Side-chain substitutions in a nanobody modelled against a Rhizopus HEPN domain-containing protein

The starting design is a nanobody of 113 residues, set against a largely helical site on a HEPN domain-containing protein from Rhizopus. The target sequence may represent a single domain of that protein. All the structures described here, and every gain or loss in binding, are estimated by computation rather than measured.

Target sequence: MSFQDKDIRAFEKSFQIAADEMVYAIESQGSIYYRGDFLAASEAVHLCIDQFHDLLHSLKPDKSHIFQLKWSEPLFKLRSRLDSLPSPKDKDN

Starting nanobody sequence: EVQLVESGGGVVQPGGSLRLSCVASRIIVELSRMAWYRQTPGNQRDWLATITPAGIIVYADSVKGRFTVSRDNAKNTVYLQMNSLRPEDTALYYCRDDRSGYWGQGTLVTVSS

Co-folded model of the target and the binder:
């Protein structure tokens, strides 16, 4: 397994983690658990986006193109789903 | 049944530090979504921090920079290191395992001069 294949698998794992955290946040809306779940989902998605951009710059051109074609839309949809969630309320009003 | 036991609470001066522990049984802490909460009389439990199995750690703004969560896998324990404590940090502190939904019984922290 090449170092680039290992990096791609790490991204794929990060994407799955972000998707899982999103489910927690979606399911806990309106509960005392939501703020923690939302922040964890936000952090996971942000890290996943950072890894995506890092890989686009470090992968060889042909791998970078295939990677971008495969993952741009799923990642955009994940980011859009996060953006559609209500902001967690502070403790007060 | 899952059992969570918090300890390490006590009385401390403002600006002081305490380290809370949450010892778990019948779950593996490293594989669990664990969180810390606190409660003052007459109020709902407030979320403080979460650590996920993947190692994502997030904090409430009121404690960010002062509190730190960590794990010790060999002891099946989650910690809350509390620094720069303030009188408003006085509360009953709970850990929670999100997977099972179980709560600990809590440990009391009093910050008083």
């Amino acid at each position: 397994m090449s170092f680039q294949d290992k990096d791609i698998r790490a991204f794929e794992k990060s994407f799955q983690i972000a998707a899982d955290e999103m489910v927690y946040a979606i399911e806990s809306q309106g509960s005392i658990y939501y703020r923690g779940d939302f922040l964890a989902a936000s952090e996971a998605v942000h890290l996943c986006i950072d890894q995506f951009h890092d890989l686009l710059h470090s992968l060889k051109p042909d791998k970078s193109h295939i990677f971008q074609l495969k993952w741009s839309e799923p990642l955009f949809k994940l980011r859009s789903r996060l953006d559609s969630l209500p902001s967690p309320k502070d403790k007060d009003n | 049944e899952v059992q969570l036991v918090e300890s390490g609470g006590g009385v401390v001066q403002p600006g002081g530090s305490l380290r809370l522990s949450c010892v778990a049984s019948r779950i593996i802490v490293e594989l669990s979504r664990m969180a810390w909460y606190r409660q003052t009389p007459g109020n709902q439990r407030d979320w403080l921090a979460t650590i996920t199995p993947a190692g994502i750690i997030v904090y409430a703004d009121s404690v960010k920079g002062r509190f730190t969560v960590s794990r010790d896998n060999a002891k099946n324990t989650v910690y809350l290191q509390m620094n720069s404590l303030r009188p408003e940090d006085t509360a009953l502190y709970y850990c929670r395992d999100d997977r099972s939904g179980y709560w600990g019984q809590g440990t009391l922290v009093t910050v008083s001069s």

Residues are numbered sequentially along each chain, not by an antibody scheme. Arg33, in the nanobody's CDR1, forms salt bridges with target Glu21 and Asp37 and lies against target Tyr24. From CDR2, Ala54 meets target Ile17, Ile56 meets Glu43 and Ala44, and Val58 meets Leu39 and Ala40. Framework Trp47 covers target Arg35, Gly36 and Leu39. Framework Tyr37 and Trp103 join Arg96 of CDR3 around target Tyr33, with Trp103 also reaching target Ile32. Asp98, also in CDR3, sits near target Asp37. Each design below is built on the best sequence so far, called the parent sequence, and compared with it.

1. The first design has methionine in place of Ala54, the CDR2 residue that rests against target Ile17. It is a poorer predicted binder than the starting sequence, which remains the parent. The complex cannot be modelled with confidence, so the methionine has no contacts that can be trusted. Although methionine is chemically a reasonable partner for isoleucine, this part of the loop may lie too close to the target helix to admit a long side chain.

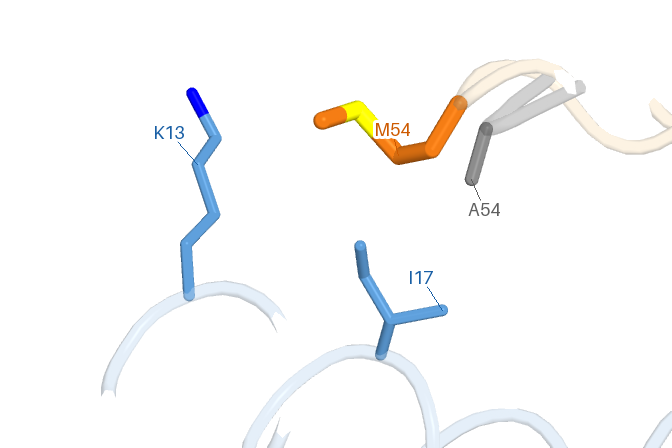
Methionine in place of Ala54 near target Lys13 and Ile17, with the old side chain in gray, the new one in orange and the target's residues in blue. Each close-up shows one of several predicted models, with close polar atoms joined by dashes; the text counts only contacts that most of the models share.

2. Glutamine is put in place of Ile56, which lies against target Glu43 and Ala44. The design is expected to be a much weaker binder and is set aside. No reliable binding arrangement emerges. Glutamine could in principle hydrogen-bond to the glutamate, but the result suggests that isoleucine's nonpolar contact with the helix is worth more.

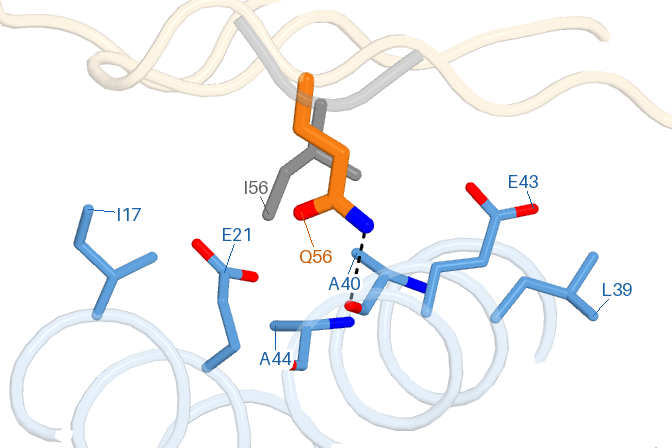
Glutamine in place of Ile56, with target residues including Glu21, Ala40, Glu43 and Ala44.

3. This design combines arginine in place of Thr52, methionine in place of Ala54 and tyrosine in place of Arg96. In the parent sequence, Thr52 only grazes target Glu21 and Ala40, Ala54 contacts target Ile17, and Arg96 lies along target Tyr33. The combination is a far poorer predicted binder and is not kept. Its position on the target is uncertain. Methionine is already unfavorable alone, and a second long side chain may crowd CDR2 further, but the effects of the arginine and tyrosine cannot be separated.

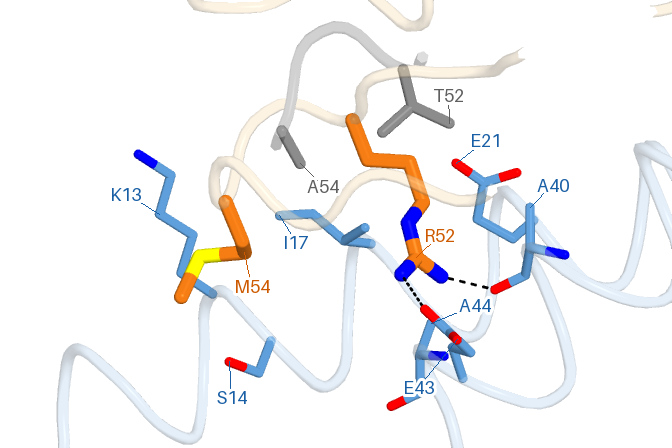
Arginine in place of Thr52 and methionine in place of Ala54, with target residues including Ile17, Glu21 and Ala40.

4. Proline is introduced in place of Arg33, the CDR1 residue that pairs with target Glu21 and Asp37 and leans on Tyr24. A much weaker binder is expected, and the parent sequence stands. The model offers no dependable interface. Proline cannot donate hydrogen bonds to either carboxylate and also constrains the backbone, either of which could account for the loss.

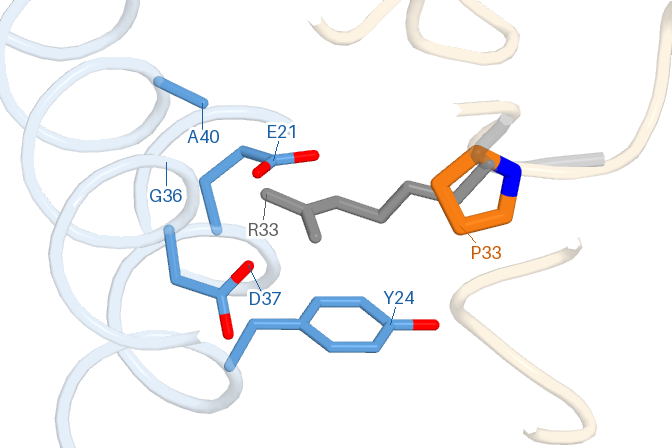
Proline in place of Arg33, overlaid on the parent's pose, near target Glu21, Tyr24 and Asp37.

5. The substitution here is asparagine in place of Asp98, whose negative charge in CDR3 sits close to that of target Asp37. This design is a better predicted binder and becomes the parent sequence. Asn98 lies against target Tyr33 and makes a hydrogen bond to it involving the backbone. Elsewhere, nanobody Tyr37 gains a hydrogen bond to the backbone of target Ile32, and Thr52 and Ile56 settle against target Glu21. Nanobody Tyr37 and Trp103 lose their packing with target Tyr33, and Ile56 leaves target Ala44. Since asparagine is nearly the same size as aspartate but neutral, relief of charge repulsion is the likeliest explanation.

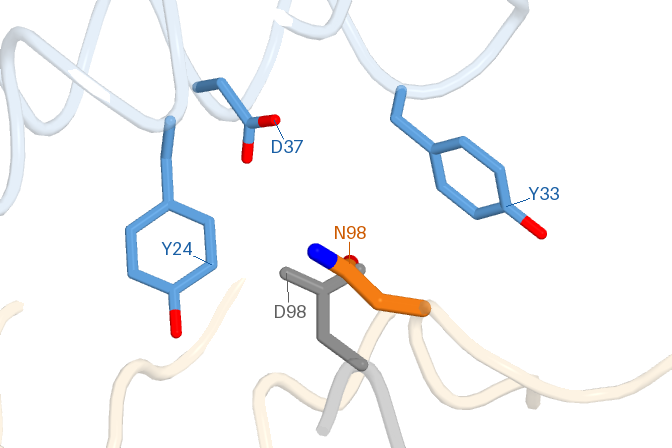
Asparagine in place of Asp98, beside target Tyr24, Tyr33 and Asp37.

6. Tyrosine in place of Arg33 is paired with glutamine in place of Ile56. The arginine bridges target Glu21 and Asp37 beside Tyr24, while the isoleucine now contacts target Glu21, Ala40 and Glu43. The result is a far poorer predicted binder, and neither substitution is retained. The nanobody cannot be placed with any certainty. A rigid ring may be ill suited to reaching both acids, but glutamine at position 56 is strongly unfavorable alone in design 2 and could explain the decline by itself.

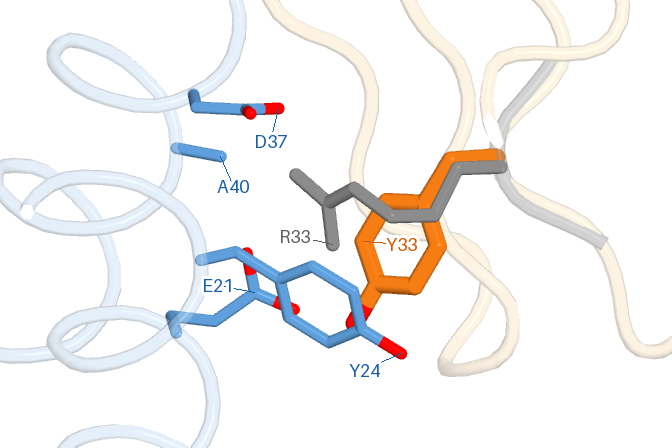
Tyrosine in place of Arg33, overlaid on the parent's pose, near target Glu21, Tyr24, Asp37 and Ala40.

7. This design carries methionine in place of Arg33 and tryptophan in place of Val58. It thus alters the partner of target Glu21, Tyr24 and Asp37, along with a CDR2 residue seated against target Gly36, Leu39 and Ala40. It is expected to be a much weaker binder, so the parent sequence is unchanged. No trustworthy contacts can be assigned. Methionine has no good hydrogen-bond donor for the acids, and tryptophan may be too large for the valine's seat, so either or both could be responsible.

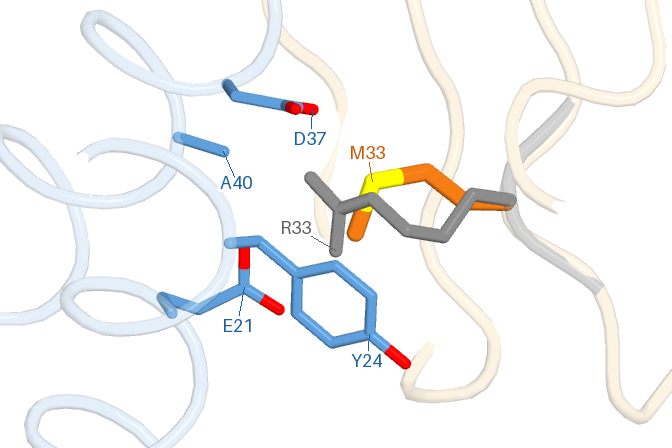
Methionine in place of Arg33, overlaid on the parent's pose, with target Glu21, Tyr24, Asp37 and Ala40.

8. Lysine in place of Thr52 accompanies glycine in place of Arg96. The threonine touches target Glu21, and the arginine both lies against target Tyr33 and hydrogen-bonds to it. Together the substitutions give a far poorer predicted binder, which is dropped. The modelled arrangement is unreliable. Glycine removes the entire side chain facing the tyrosine, and lysine may be too long for its site despite a charge that complements the glutamate. Their separate contributions are unknown.

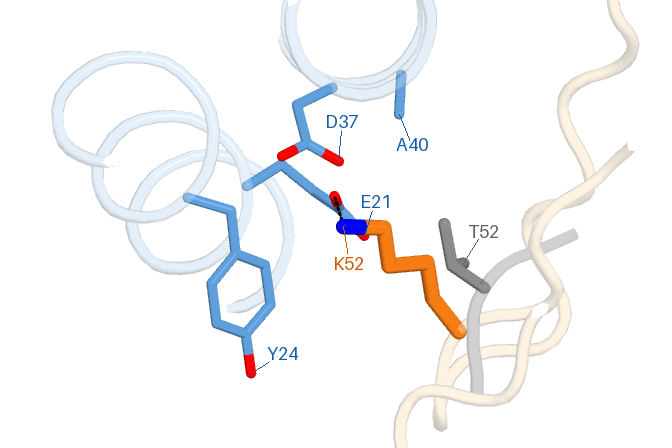
Lysine in place of Thr52, near target Glu21, Tyr24, Asp37 and Ala40.

9. Phenylalanine is put in place of Arg33, and isoleucine in place of Asn98. The former position engages target Glu21, Tyr24 and Asp37, and the latter contacts and hydrogen-bonds to target Tyr33. Here a much weaker binder is expected, and the parent sequence is kept. The prediction does not settle on a convincing complex. Both new side chains are nonpolar and could leave the nearby target carboxylates shielded from water without hydrogen-bonding partners, though neither is tested alone.

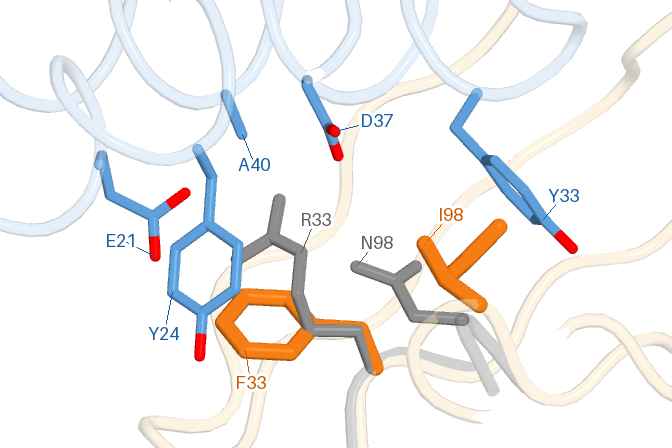
Phenylalanine in place of Arg33 and isoleucine in place of Asn98, overlaid on the parent's pose, near target Glu21, Tyr24, Tyr33 and Asp37.

10. The design has isoleucine in place of Thr52, the CDR2 residue resting on target Glu21. It is expected to be a stronger binder and takes over as the parent sequence. Ile52 keeps that contact, and nanobody Arg33 now also lies against the glutamate. Framework Gln44 reaches target Ile32, although nanobody Tyr37 loses its hydrogen bond there. Ile56 returns to target Ala44, leaving Glu21 and Ala40. Isoleucine preserves threonine's branched shape while adding nonpolar surface, and probably fits better against the hydrocarbon portion of the glutamate side chain.

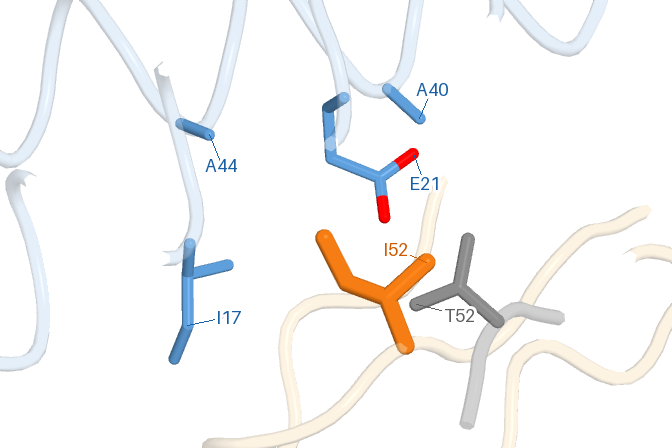
Isoleucine in place of Thr52, among target Ile17, Glu21, Ala40 and Ala44.

11. Glycine in place of Ala54 is combined with serine in place of Asn98. In the current parent sequence, the alanine only brushes target Ile17, and the asparagine has just marginal contact with target Tyr24 and Asp37. A better predicted binder results, and both substitutions are carried forward. Gly54 remains at the fringe of target Ile17 and Ser98 at the fringe of target Tyr24, so the contacts do not explain the gain. Smaller residues may let the loops settle more easily, but neither substitution can be credited separately.

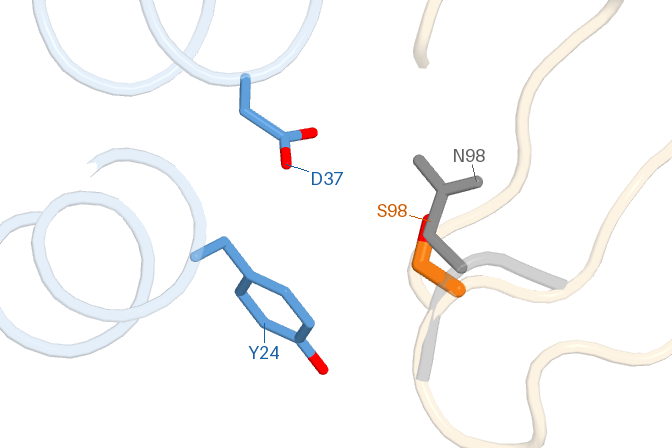
Serine in place of Asn98, beside target Tyr24 and Asp37.

12. This design introduces arginine in place of Ile52, isoleucine in place of Arg96 and valine in place of Ser98. The outgoing residues respectively rest on target Glu21, lie along target Tyr33 and skim target Tyr24. It is a far poorer predicted binder, and all three substitutions are discarded. Its interface is too uncertain to describe. As in designs 3 and 8, a long basic residue at position 52 coincides with the removal of Arg96, so the two remain confounded, and the valine may contribute as well.

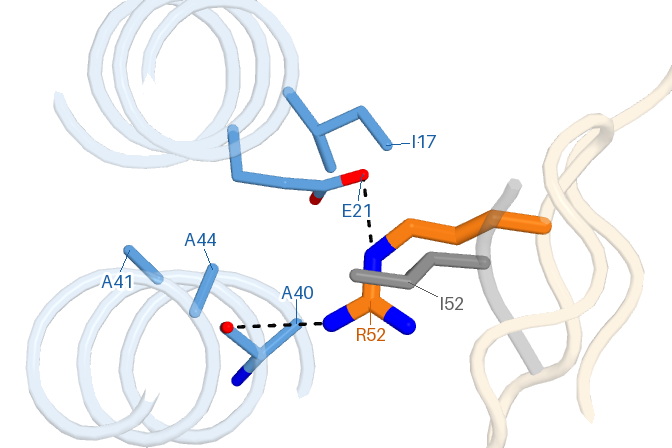
Arginine in place of Ile52, with target residues including Ile17, Glu21, Ala40 and Ala44.

13. The substitutions are threonine in place of Ile52, arginine in place of Pro53 and leucine in place of Ser100. Ile52 contacts target Glu21, Pro53 lightly touches target Ile17 and Glu21, and Ser100 in CDR3 has no consistent contact with the target. The design is expected to be a much weaker binder and does not replace the parent sequence. No secure binding mode is found. Undoing the substitution of design 10 probably costs something, and exchanging proline for a long side chain may disturb the CDR2 turn, but the causes are not isolated.

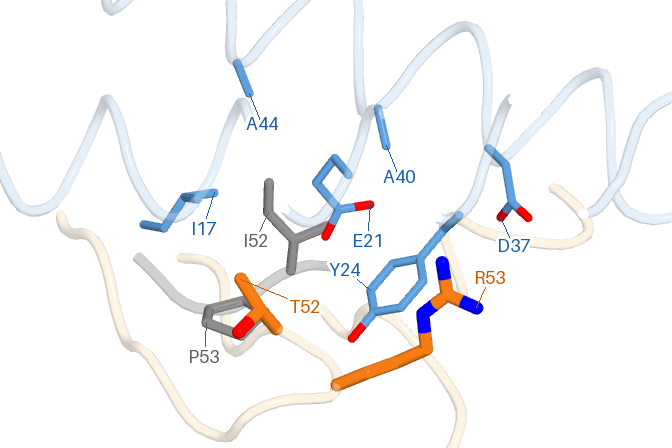
Threonine in place of Ile52 and arginine in place of Pro53, with target residues including Ile17, Glu21 and Tyr24.

14. Isoleucine is put in place of Val58, which sits against target Leu39, Ala40 and Glu43. This yields a poorer predicted binder, and valine is retained. Ile58 reaches the same target residues, but framework Trp47 loses contact with target Arg35, and Ile56 with target Glu43. The site appears to be full already, so that even one extra carbon may ease neighboring side chains away from the helix.

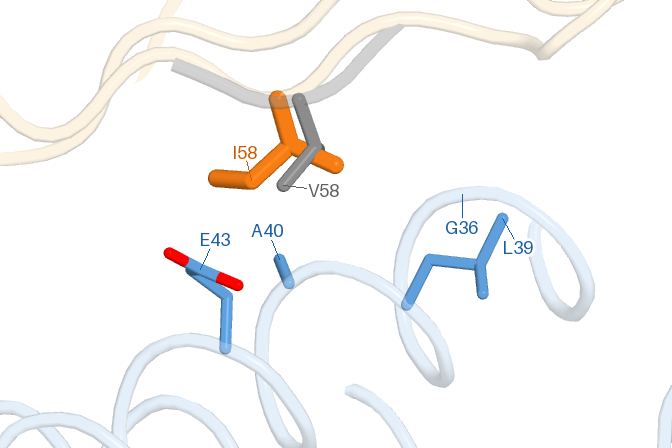
Isoleucine in place of Val58, against target Gly36, Leu39, Ala40 and Glu43.

15. Within CDR1, this design has threonine in place of Ile28, serine in place of Leu31 and glutamine in place of Arg33. The first two make no steady contact with the target, whereas the arginine forms salt bridges with target Glu21 and Asp37 and lies against Glu21 and Tyr24. A stronger binder is expected, and the design becomes the parent sequence. Gln33 hydrogen-bonds to both acids and keeps the contact with target Tyr24, while Thr28 and Ser31 stay clear of the target. Pro53 now rests on target Ile17, and Ser98 on target Tyr24. A positive charge therefore seems dispensable at position 33 if the side chain can still serve both carboxylates. The shorter glutamine may allow a closer approach, though the gain could also come from the other two substitutions acting on the loop.

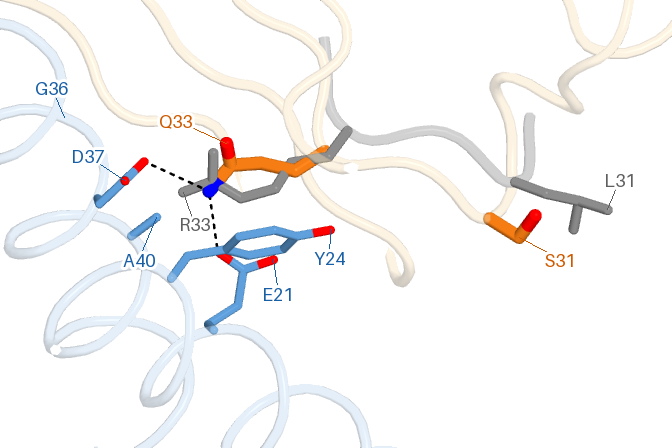
Glutamine in place of Arg33 and serine in place of Leu31, with target residues including Glu21, Tyr24 and Asp37.

16. Threonine is put in place of Ile52, which continues to lie against target Glu21, with no other substitution. The design is a poorer predicted binder, so isoleucine stays. Thr52 still touches the glutamate, but neighboring Pro53 loses its contact with target Ile17. This mirrors design 10 in a different background and supports the inference that the larger, nonpolar branched side chain helps seat CDR2.

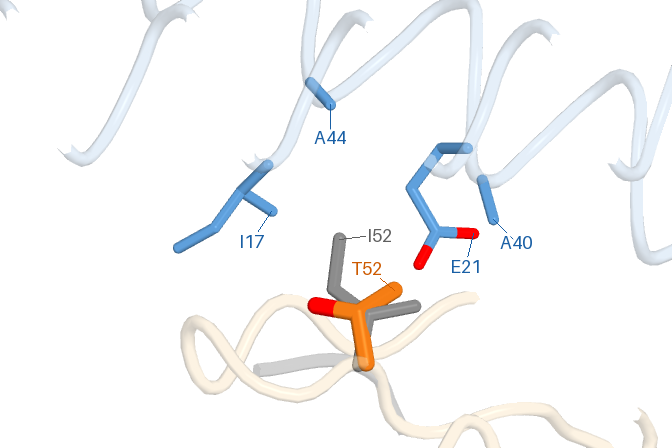
Threonine in place of Ile52, among target Ile17, Glu21, Ala40 and Ala44.

The best overall is design 15, a far better predicted binder than the starting nanobody, with a confidently modelled interface. It differs from the start in carrying Thr28, Ser31, Gln33, Ile52, Gly54 and Ser98.

Final nanobody sequence: EVQLVESGGGVVQPGGSLRLSCVASRITVESSQMAWYRQTPGNQRDWLATIIPGGIIVYADSVKGRFTVSRDNAKNTVYLQMNSLRPEDTALYYCRDSRSGYWGQGTLVTVSS

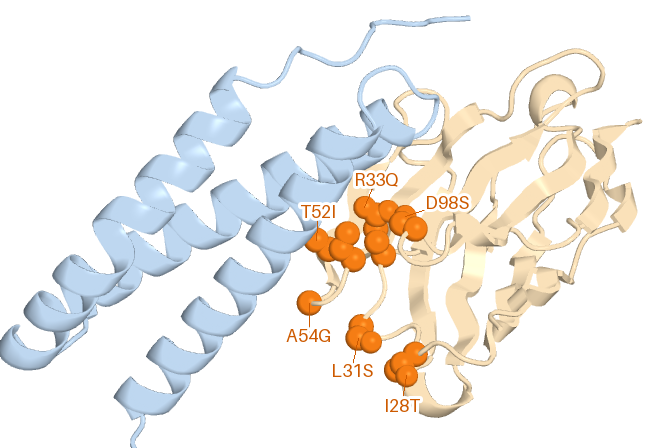
The whole final complex, with the target in pale blue, the nanobody in pale orange and the side chains that differ from the start as orange spheres.

Against this target, the predictions favor neutral polar side chains facing the acidic pair Glu21 and Asp37. At nanobody position 33, glutamine donates hydrogen bonds to both while lying against target Tyr24, and arginine also serves. Nearby, position 98 suits a small uncharged residue such as serine or asparagine.

Along the target helices, the predictions favor compact nonpolar side chains from CDR2: Ile52 against Glu21, Pro53 against Ile17, Ile56 against Glu43, Ala44 and Leu47, and Val58 against Leu39, Ala40 and Glu43, with position 54 kept small. Nanobody Trp47 covers target Arg35, Gly36 and Leu39, and nanobody Tyr37, Arg96 and Trp103 surround target Tyr33. The aromatic framework residues are never varied, and Arg96 only in combinations, so their importance rests mainly on the modelled contacts.

The clearest things to avoid, on these predictions, are a negative charge at position 98, proline at 33, methionine at 54, glutamine at 56 and added bulk at 58. Aromatic or nonpolar residues at 33, long basic residues at 52, branched nonpolar residues at 98 and the removal of Arg96 also appear unfavorable, although that evidence comes only from designs with several substitutions.